Shaping a Nanobody Interface Against a Paenibacillus 5' Nucleotidase

A tryptophan on a helix marks the binding site studied here, with a lysine nearby and nonpolar side chains around it. The target is the 5' nucleotidase, deoxy (pyrimidine), type C protein (NT5C) of an unclassified Paenibacillus, or possibly one domain of it, and the binder is a nanobody. All structures and effects on binding are computed rather than measured.

Target sequence: MHIALVDIDNTICQTNEKIYTKVNRIDVDPLSLPQEFFMNNPDVYLDAEPALGAAEKLKEFIEQGNHLFYVTEREAWTKTITEFWFKEHNFPRLPVIYTDDKRRAALRLKATLCIEDDPCELQTLMDLIPALVPAKNYNKSFERRFKDWSSLNLTRVD

Starting nanobody: QVQLVESGGGLVQAGDSLRLSCAASGRTFENDFTGWFRQALGKEREFVAVIFEEDDDTYYTDSVKGRFTISRDNAKNTVYLQMNSLKPEDTAVYYCARLAVEEDEETGKDTAYMYWGQGTQVTVSS

Predicted complex (target, then binder):
Amino acid sequence: MHIALVDIDNTICQTNEKIYTKVNRIDVDPLSLPQEFFMNNPDVYLDAEPALGAAEKLKEFIEQGNHLFYVTEREAWTKTITEFWFKEHNFPRLPVIYTDDKRRAALRLKATLCIEDDPCELQTLMDLIPALVPAKNYNKSFERRFKDWSSLNLTRVD
Amino acid sequence: QVQLVESGGGLVQAGDSLRLSCAASGRTFENDFTGWFRQALGKEREFVAVIFEEDDDTYYTDSVKGRFTISRDNAKNTVYLQMNSLKPEDTAVYYCARLAVEEDEETGKDTAYMYWGQGTQVTVSS
């Protein structure tokens, strides 16, 4: 049984793809965008496409007896559009933790793994708990990367 | 259309209190929040506080927790920010904002917009 912290942006949805459309550039580092960009473009959260197979796999993990929490650096003002997005894309309705300190959240919740794309977050979490990493061009150096949610298996993560 | 008008700003001393008001006129948006954001000179606009219309949940940025309180008066279509124990670092233009979700006529999909007021200056001297 796992207690898993599941990232939202670029993990269960494709936020960067929507950002690239908005700025009409692919050489921008979306991880470096200021919060003001999102305040002016909240539709990037609402309109982000779901990661293929993620909703179904998360439901499968829950049925297997795991406990899941969404954890996000989105600011709390995004709560309503985030919850609407979960409903529109049939994601399991779980507690969402809005925090800029995912390590503290992992310690408080006694998390046993995380699913996270962001290298900066991974650096703070990997000495504490194992990470499963959705494969992206900016996280190629990390281990336990996956391309397909459908093939993901928590029973092999120790 | 929706128009947001802030009021209640001014010059005060450190430790003082102020109450900001955000009055909305025009059509109300369903399932929206109303919130406060602020921008200090030379800095980016930052989130301060939000109140959600559906359930009255409130959230605050860490630097204002315990000092600021957001509240709503639905009869007046007005949202308040009570600011206590003000510090010089609270000096900024305070903006009321409202997130709206609207259907795009062309696609039939919902989209989200942020509507902003004009801002009210708060200056806290030491």
């Amino acid at each position: 049984m796992h207690i898993a912290l599941v990232d939202i942006d670029n993990t269960i949805c494709q936020t960067n793809e929507k950002i690239y459309t908005k700025v009409n550039r692919i050489d921008v580092d979306p991880l470096s965008l200021p919060q003001e960009f999102f305040m002016n473009n909240p539709d990037v959260y609402l309109d982000a496409e779901p990661a293929l197979g993620a909703a179904e796999k998360l439901k499968e993990f829950i049925e297997q007896g795991n406990h899941l929490f969404y954890v996000t650096e989105r600011e709390a003002w995004t709560k309503t559009i985030t919850e609407f997005w979960f409903k529109e894309h049939n994601f399991p309705r779980l507690p969402v933790i809005y925090t800029d300190d995912k390590r503290r959240a992992a310690l408080r919740l006694k998390a046993t793994l995380c699913i996270e794309d962001d290298p900066c977050e991974l650096q703070t979490l990997m000495d504490l708990i194992p990470a499963l990493v959705p494969a992206k061009n900016y996280n190629k150096s990390f281990e336990r990367r996956f391309k397909d949610w459908s093939s993901l298996n928590l029973t092999r993560v120790d | 259309q929706v128009q947001l008008v802030e009021s209640g700003g001014g010059l005060v001393q450190a430790g003082d209190s102020l109450r900001l008001s955000c009055a909305a006129s025009g059509r109300t948006f369903e399932n929206d929040f109303t919130g406060w954001f602020r921008q200090a000179l030379g800095k980016e606009r930052e989130f301060v506080a939000v109140i959600f219309e559906e359930d009255d949940d409130t959230y605050y940025t860490d630097s204002v927790k315990g000092r600021f309180t957001i509240s709503r008066d639905n009869a007046k279509n007005t949202v308040y920010l009570q600011m206590n124990s003000l510090k010089p670092e609270d000096t900024a233009v305070y903006y009321c904002a409202r997130l709206a979700v609207e259907e795009d006529e062309e696609t039939g999909k919902d989209t989200a917009y942020m509507y902003w007021g004009q801002g009210t200056q708060v200056t806290v001297s030491s």

Residues are numbered sequentially along each chain, without an antibody numbering scheme. At the start, binder residues Phe33, Phe37, Phe47 and Met114 surround target Trp77, while binder Asp55 and Asp57 form salt bridges with target Lys79. The CDR3 loop lies across target Pro42, Leu46, Ile81 and Phe84. Each variant makes one mutation in the running best, which is initially this starting design.

1. V101N replaces Val101 in CDR3, which only grazes target Leu46 and Ile81. Predicted affinity is far lower. The variant has no reliable bound arrangement, so its contacts cannot be read. A likely reason is that an amide gives up hydrogen bonds to water and finds no replacements among these hydrocarbon side chains.

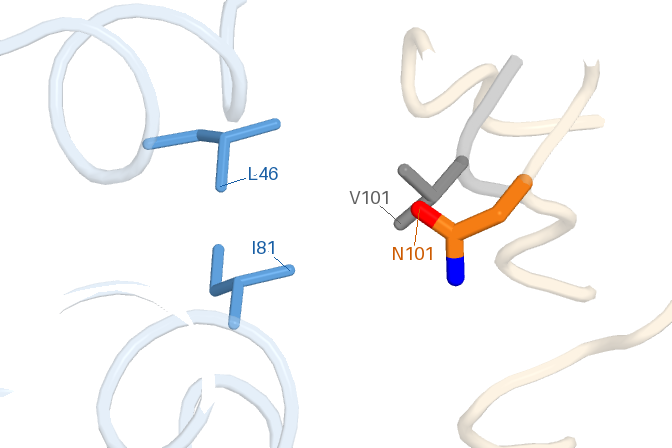
V101N is laid onto the earlier design's pose near target Leu46 and Ile81, with the old side chain gray, the new one orange and target residues blue. Each close-up shows one of several predicted models, with close polar atoms joined by dashes; the description keeps to bonds found in a majority of the models.

2. Y59M changes a CDR2 tyrosine that rests against target Ala76 and Lys79. The mutation is expected to hurt badly, and the complex can no longer be modelled with confidence. Methionine is hydrophobic but flexible, and probably cannot replace the flat ring that lies along the lysine.

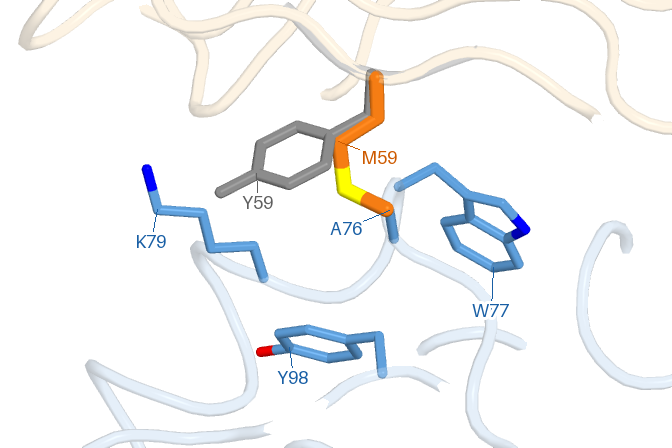
Y59M is overlaid on the earlier pose, with target Ala76, Trp77, Lys79 and Tyr98.

3. V101T puts threonine in place of the valine at the edge of target Leu46 and Ile81. Predicted affinity drops steeply, and no dependable pose emerges. Threonine has nearly the shape of valine, with a hydroxyl for one methyl, so polarity is the more plausible cause than size.

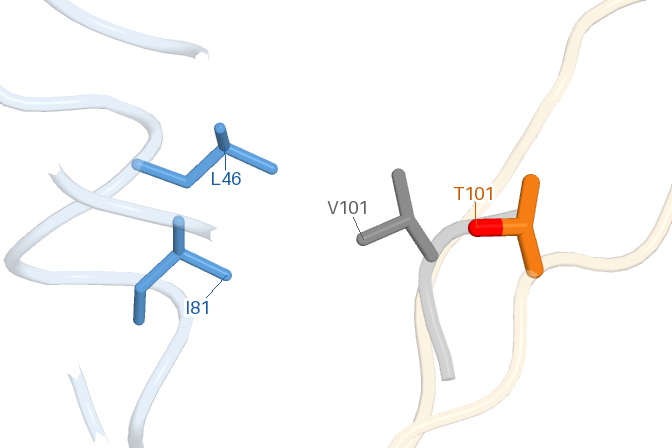
V101T is superimposed on the earlier pose beside target Leu46 and Ile81.

4. Y59I exchanges the ring lying against target Ala76 and Lys79 for a branched aliphatic group. This variant has much lower predicted affinity, and its placement is uncertain. Taken with methionine, it suggests that hydrophobicity is not enough here, and that the ring, its hydroxyl or both matter.

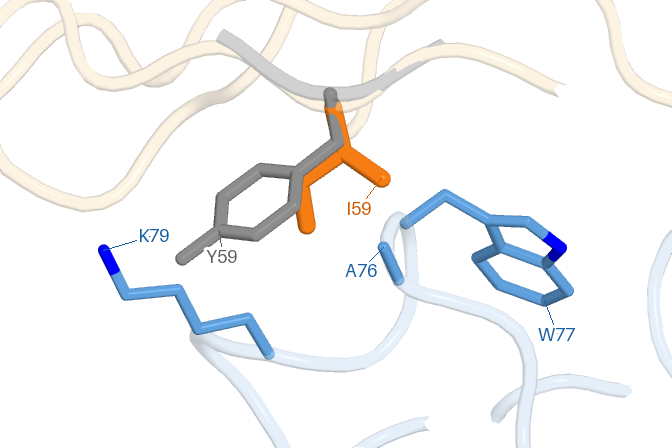
Y59I appears in the earlier pose, next to target Ala76, Trp77 and Lys79.

5. F33N substitutes a small amide for the CDR1 phenylalanine that meets target Trp77. A large loss of affinity is predicted. There is no trustworthy complex to inspect, but removing the ring probably opens a gap in the aromatic enclosure around the tryptophan.

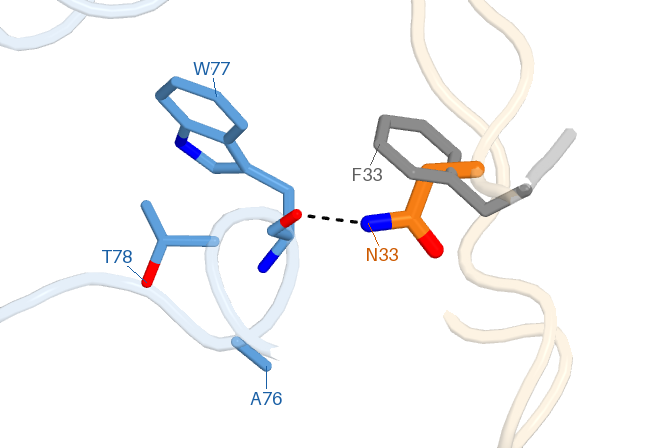
F33N is shown with target Ala76, Trp77 and Thr78.

6. L99F enlarges Leu99, a CDR3 residue seated against target Pro42 and Ile81. The change is expected to hurt severely, leaving the binding geometry unresolved. Both side chains are nonpolar, so the rigid ring may simply be too bulky for the space.

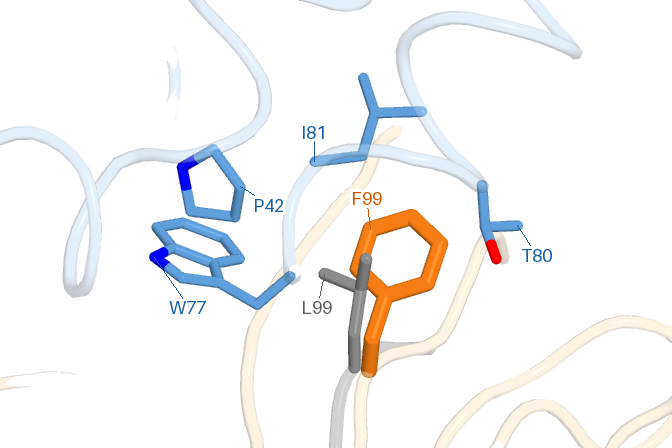
L99F is drawn among target Pro42, Trp77, Thr80 and Ile81.

7. L99Y places tyrosine at the same contact with target Pro42 and Ile81. Again predicted affinity is far lower, with no convincing pose. The shared result for phenylalanine and tyrosine points to the ring itself as a poor fit.

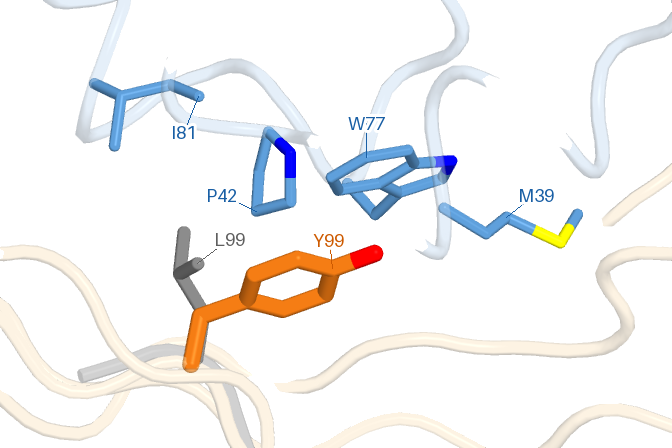
L99Y is set into the earlier pose, with target Met39, Pro42, Trp77 and Ile81.

8. D110Y alters a CDR3 aspartate that touches target Phe84 and sits near the likewise negative Glu88. Predicted affinity is higher, and this variant becomes the running best. Tyr110 keeps the Phe84 contact without the repulsion, and both the lost charge and the added aromatic surface may contribute. Elsewhere, backbone hydrogen bonds appear between binder Asn31 and target Thr80 and between binder Arg45 and target Glu36, while binder Phe52 loses touch with Thr80.

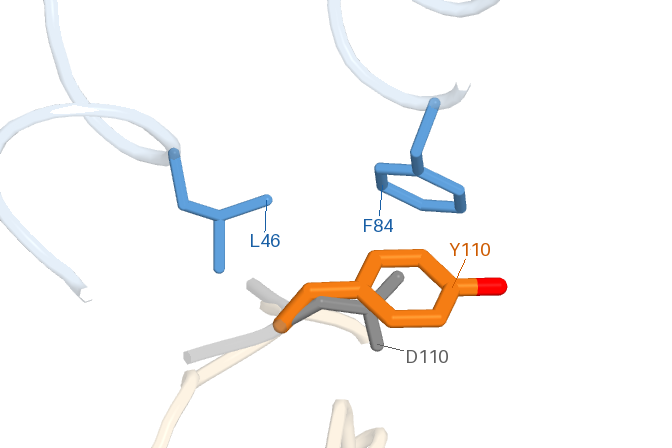
D110Y is shown beside target Leu46 and Phe84.

9. V101I adds one carbon to Val101, which in the running best just brushes target Leu46. The mutation is expected to help and is carried forward alongside D110Y. Ile101 fits against target Thr80, Ile81 and Phe84. It appears to fill space that valine leaves empty, while supplying the nonpolar character that asparagine and threonine lack.

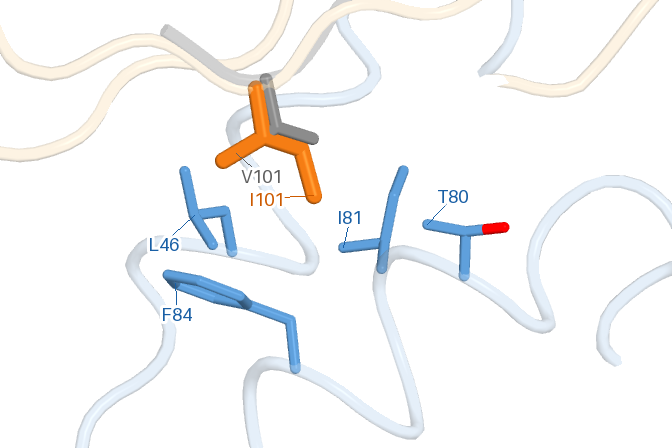
V101I is drawn with target Leu46, Thr80, Ile81 and Phe84.

10. I101L moves the branch point of the side chain that now meets target Thr80, Ile81 and Phe84. Predicted affinity is about the same, so isoleucine stays. Leu101 retains Phe84 but trades the other contacts for Leu46. The patch seems to accept either shape of a hydrocarbon this size.

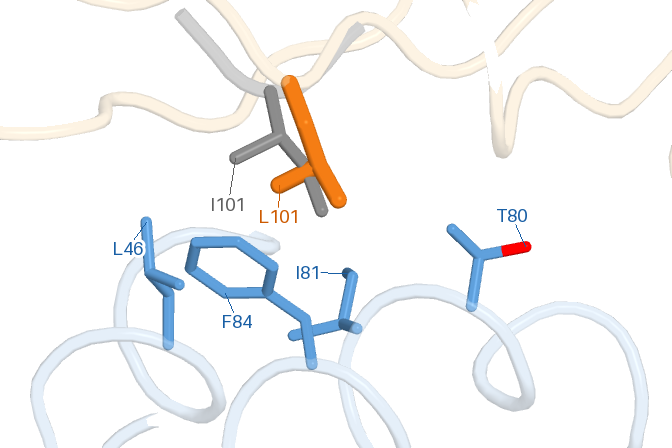
I101L is shown against target Leu46, Thr80, Ile81 and Phe84.

11. N31L replaces a CDR1 asparagine in glancing contact with target Thr80 and Phe84. Little change in affinity is expected, and the mutation is not kept. Leu31 only skims Thr80, which suggests that hydrophobic surface gains nothing where it can hardly be buried.

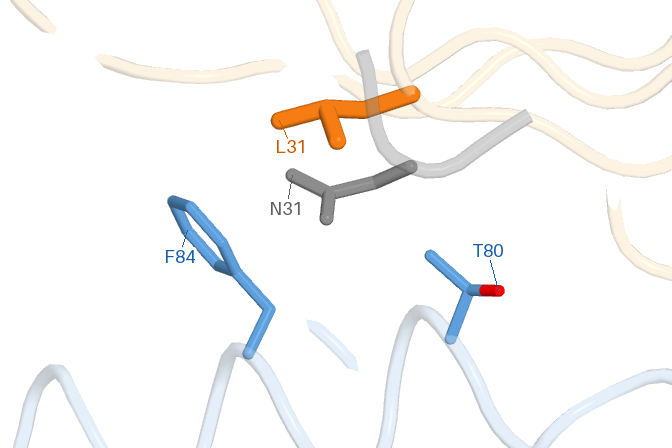
N31L appears near target Thr80 and Phe84.

12. L99D introduces a negative charge where leucine meets target Pro42 and Ile81. The variant's predicted affinity is far lower. Asp99 leaves both residues and makes only a faint contact with Thr80, while binder Phe52 parts from target Trp77 and binder Ala112 from Pro42. A carboxylate is costly to bury in nonpolar surroundings and seems to unsettle the neighboring packing too.

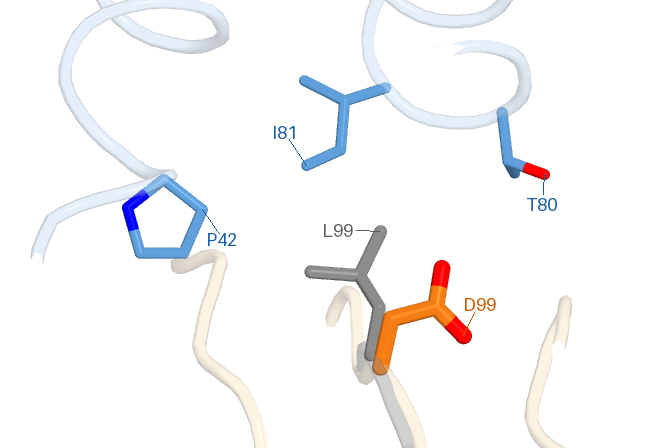
L99D is drawn with target Pro42, Thr80 and Ile81.

13. N31Y puts a large ring at the position that lightly touches target Thr80 and Phe84. The predicted effect is neutral, and asparagine remains. Tyr31 has no persistent contact with the target. Binder Asp32 now meets Thr80, and binder Ala112 loses Leu46. As with leucine, the side chain at this peripheral position appears to matter little.

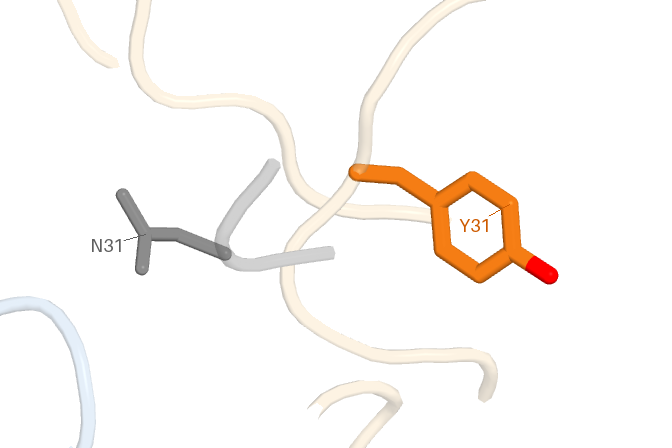
N31Y is shown with the old binder laid onto the new pose and no target residue close enough to draw.

14. F33Y adds a hydroxyl to the CDR1 ring that lies against target Trp77. Predicted affinity is essentially unchanged, and Phe33 is retained. Tyr33 preserves the ring contact and forms a hydrogen bond to the Trp77 backbone, but binder Phe52 loses its contact with that tryptophan. Gain and loss may cancel. Comparison with asparagine suggests that the ring is the important feature.

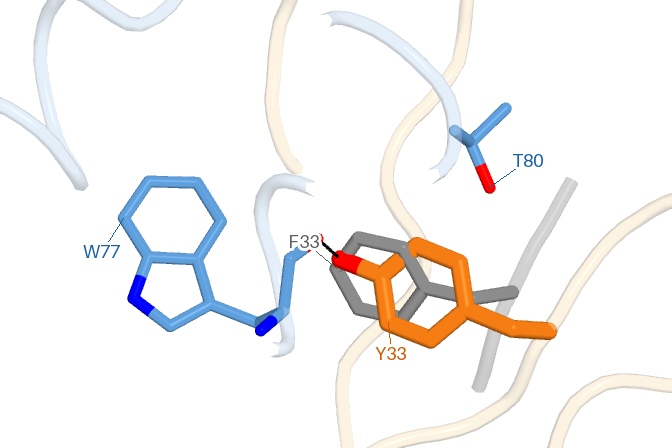
F33Y is shown with target Trp77 and Thr80.

15. L99M substitutes an unbranched chain for the leucine against target Pro42 and Ile81. It is expected neither to help nor to hurt, so leucine stays. Met99 holds Ile81 but not Pro42, and binder Ile101 lets go of target Thr80. Being nonpolar, flexible and close to leucine in volume, methionine probably adapts where the rings cannot.

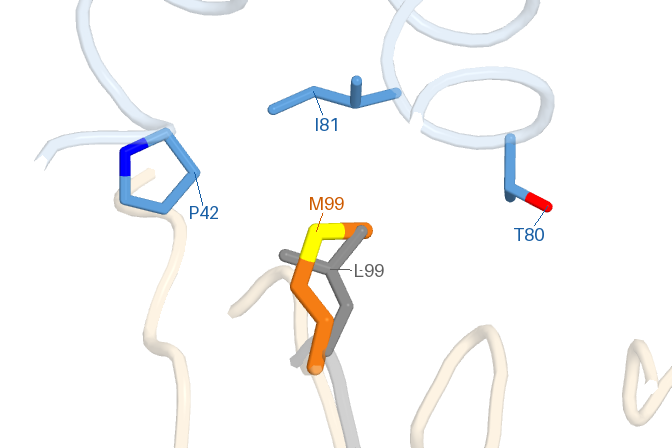
L99M sits among target Pro42, Thr80 and Ile81.

16. F52L removes a CDR2 ring that contacts target Trp77 and Lys79 in the running best. Predicted affinity is lower, and the mutation is dropped. Leu52 reaches only Lys79, the salt bridges from binder Asp55 and Asp57 to that lysine disappear, and binder Ile101 loses target Thr80. A new salt bridge from binder Arg45 to target Glu36 does not compensate. The ring may both cover the tryptophan and hold the lysine within reach of the aspartates.

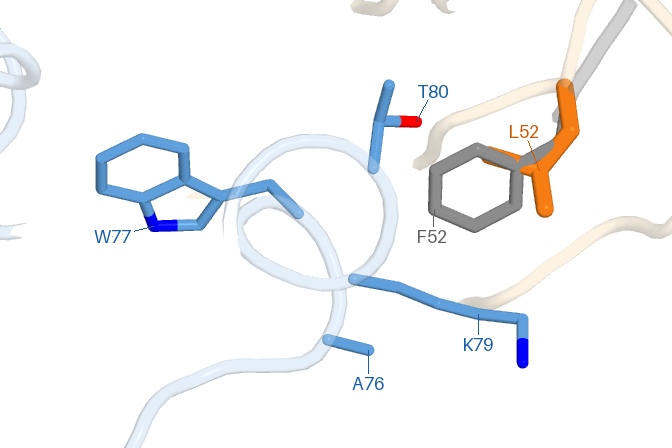
F52L is drawn beside target Ala76, Trp77, Lys79 and Thr80.

17. Y110E replaces the tyrosine lying against target Phe84 with glutamate. This is expected to hurt greatly, and no credible pose is found. The mutation removes the ring and probably returns a negative charge to the vicinity of target Glu88, consistent with the earlier advantage of tyrosine over aspartate.

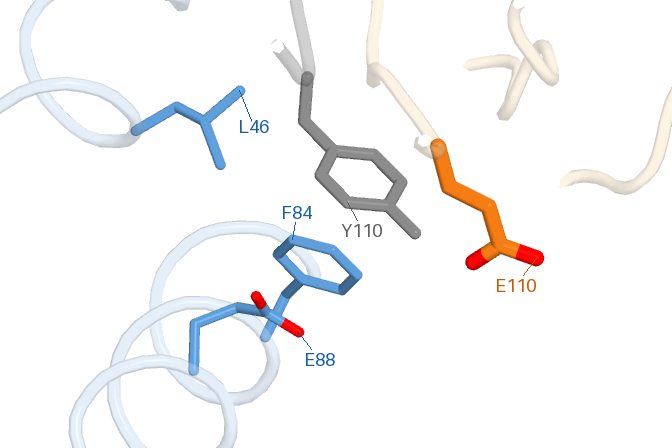
Y110E is placed on the earlier pose, with target Leu46, Phe84 and Glu88.

18. L99N puts an uncharged amide in place of the leucine touching target Pro42 and Ile81. Predicted affinity falls sharply. Asn99 still meets Ile81 but loses Pro42. Methionine loses that same contact without penalty, so the contacts alone do not explain the result. The cost of burying a polar group is the likelier cause, as with aspartate.

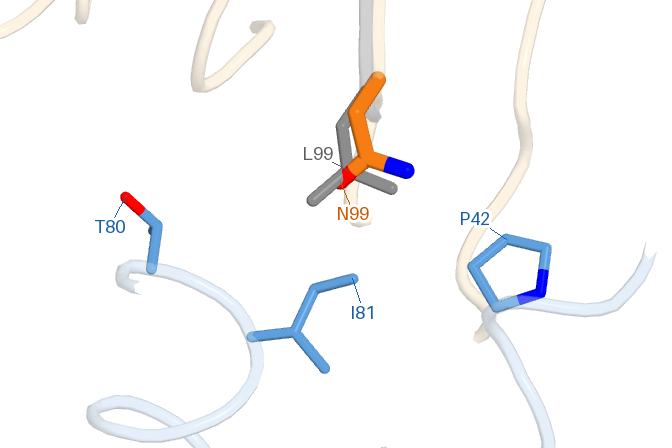
L99N is shown with target Pro42, Thr80 and Ile81.

The best design overall is variant 9, which carries D110Y and V101I. Its interface is modelled with confidence, and its predicted affinity is far higher than that of the starting nanobody.

Final nanobody: QVQLVESGGGLVQAGDSLRLSCAASGRTFENDFTGWFRQALGKEREFVAVIFEEDDDTYYTDSVKGRFTISRDNAKNTVYLQMNSLKPEDTAVYYCARLAIEEDEETGKYTAYMYWGQGTQVTVSS

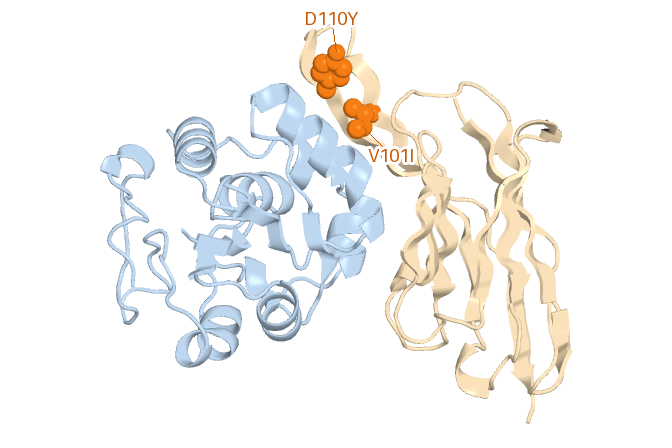
The whole final complex shows the target in pale blue, the binder in pale orange and the side chains that differ from the start as orange spheres.

The predictions favor a binder that encloses target Trp77 with aromatic rings and covers the nonpolar surface next to it. Binder position 33 accepts phenylalanine or tyrosine but not asparagine. Around target Lys79, phenylalanine is preferred to leucine at binder position 52, and tyrosine to methionine or isoleucine at 59. Binder Phe37, Phe47, Met114 and Trp116 also cover target Trp77 or Met39, and binder Asp55 and Asp57 pair with Lys79, although none of these is tested by mutation.

In CDR3, the predictions favor leucine or methionine at position 99, facing target Ile81, and isoleucine or leucine at 101 and tyrosine at 110, both facing target Phe84. Binder position 31 appears tolerant. The substitutions to avoid are rings at 99, polar side chains at 99 or 101, and a negative charge at 110, close to target Glu88.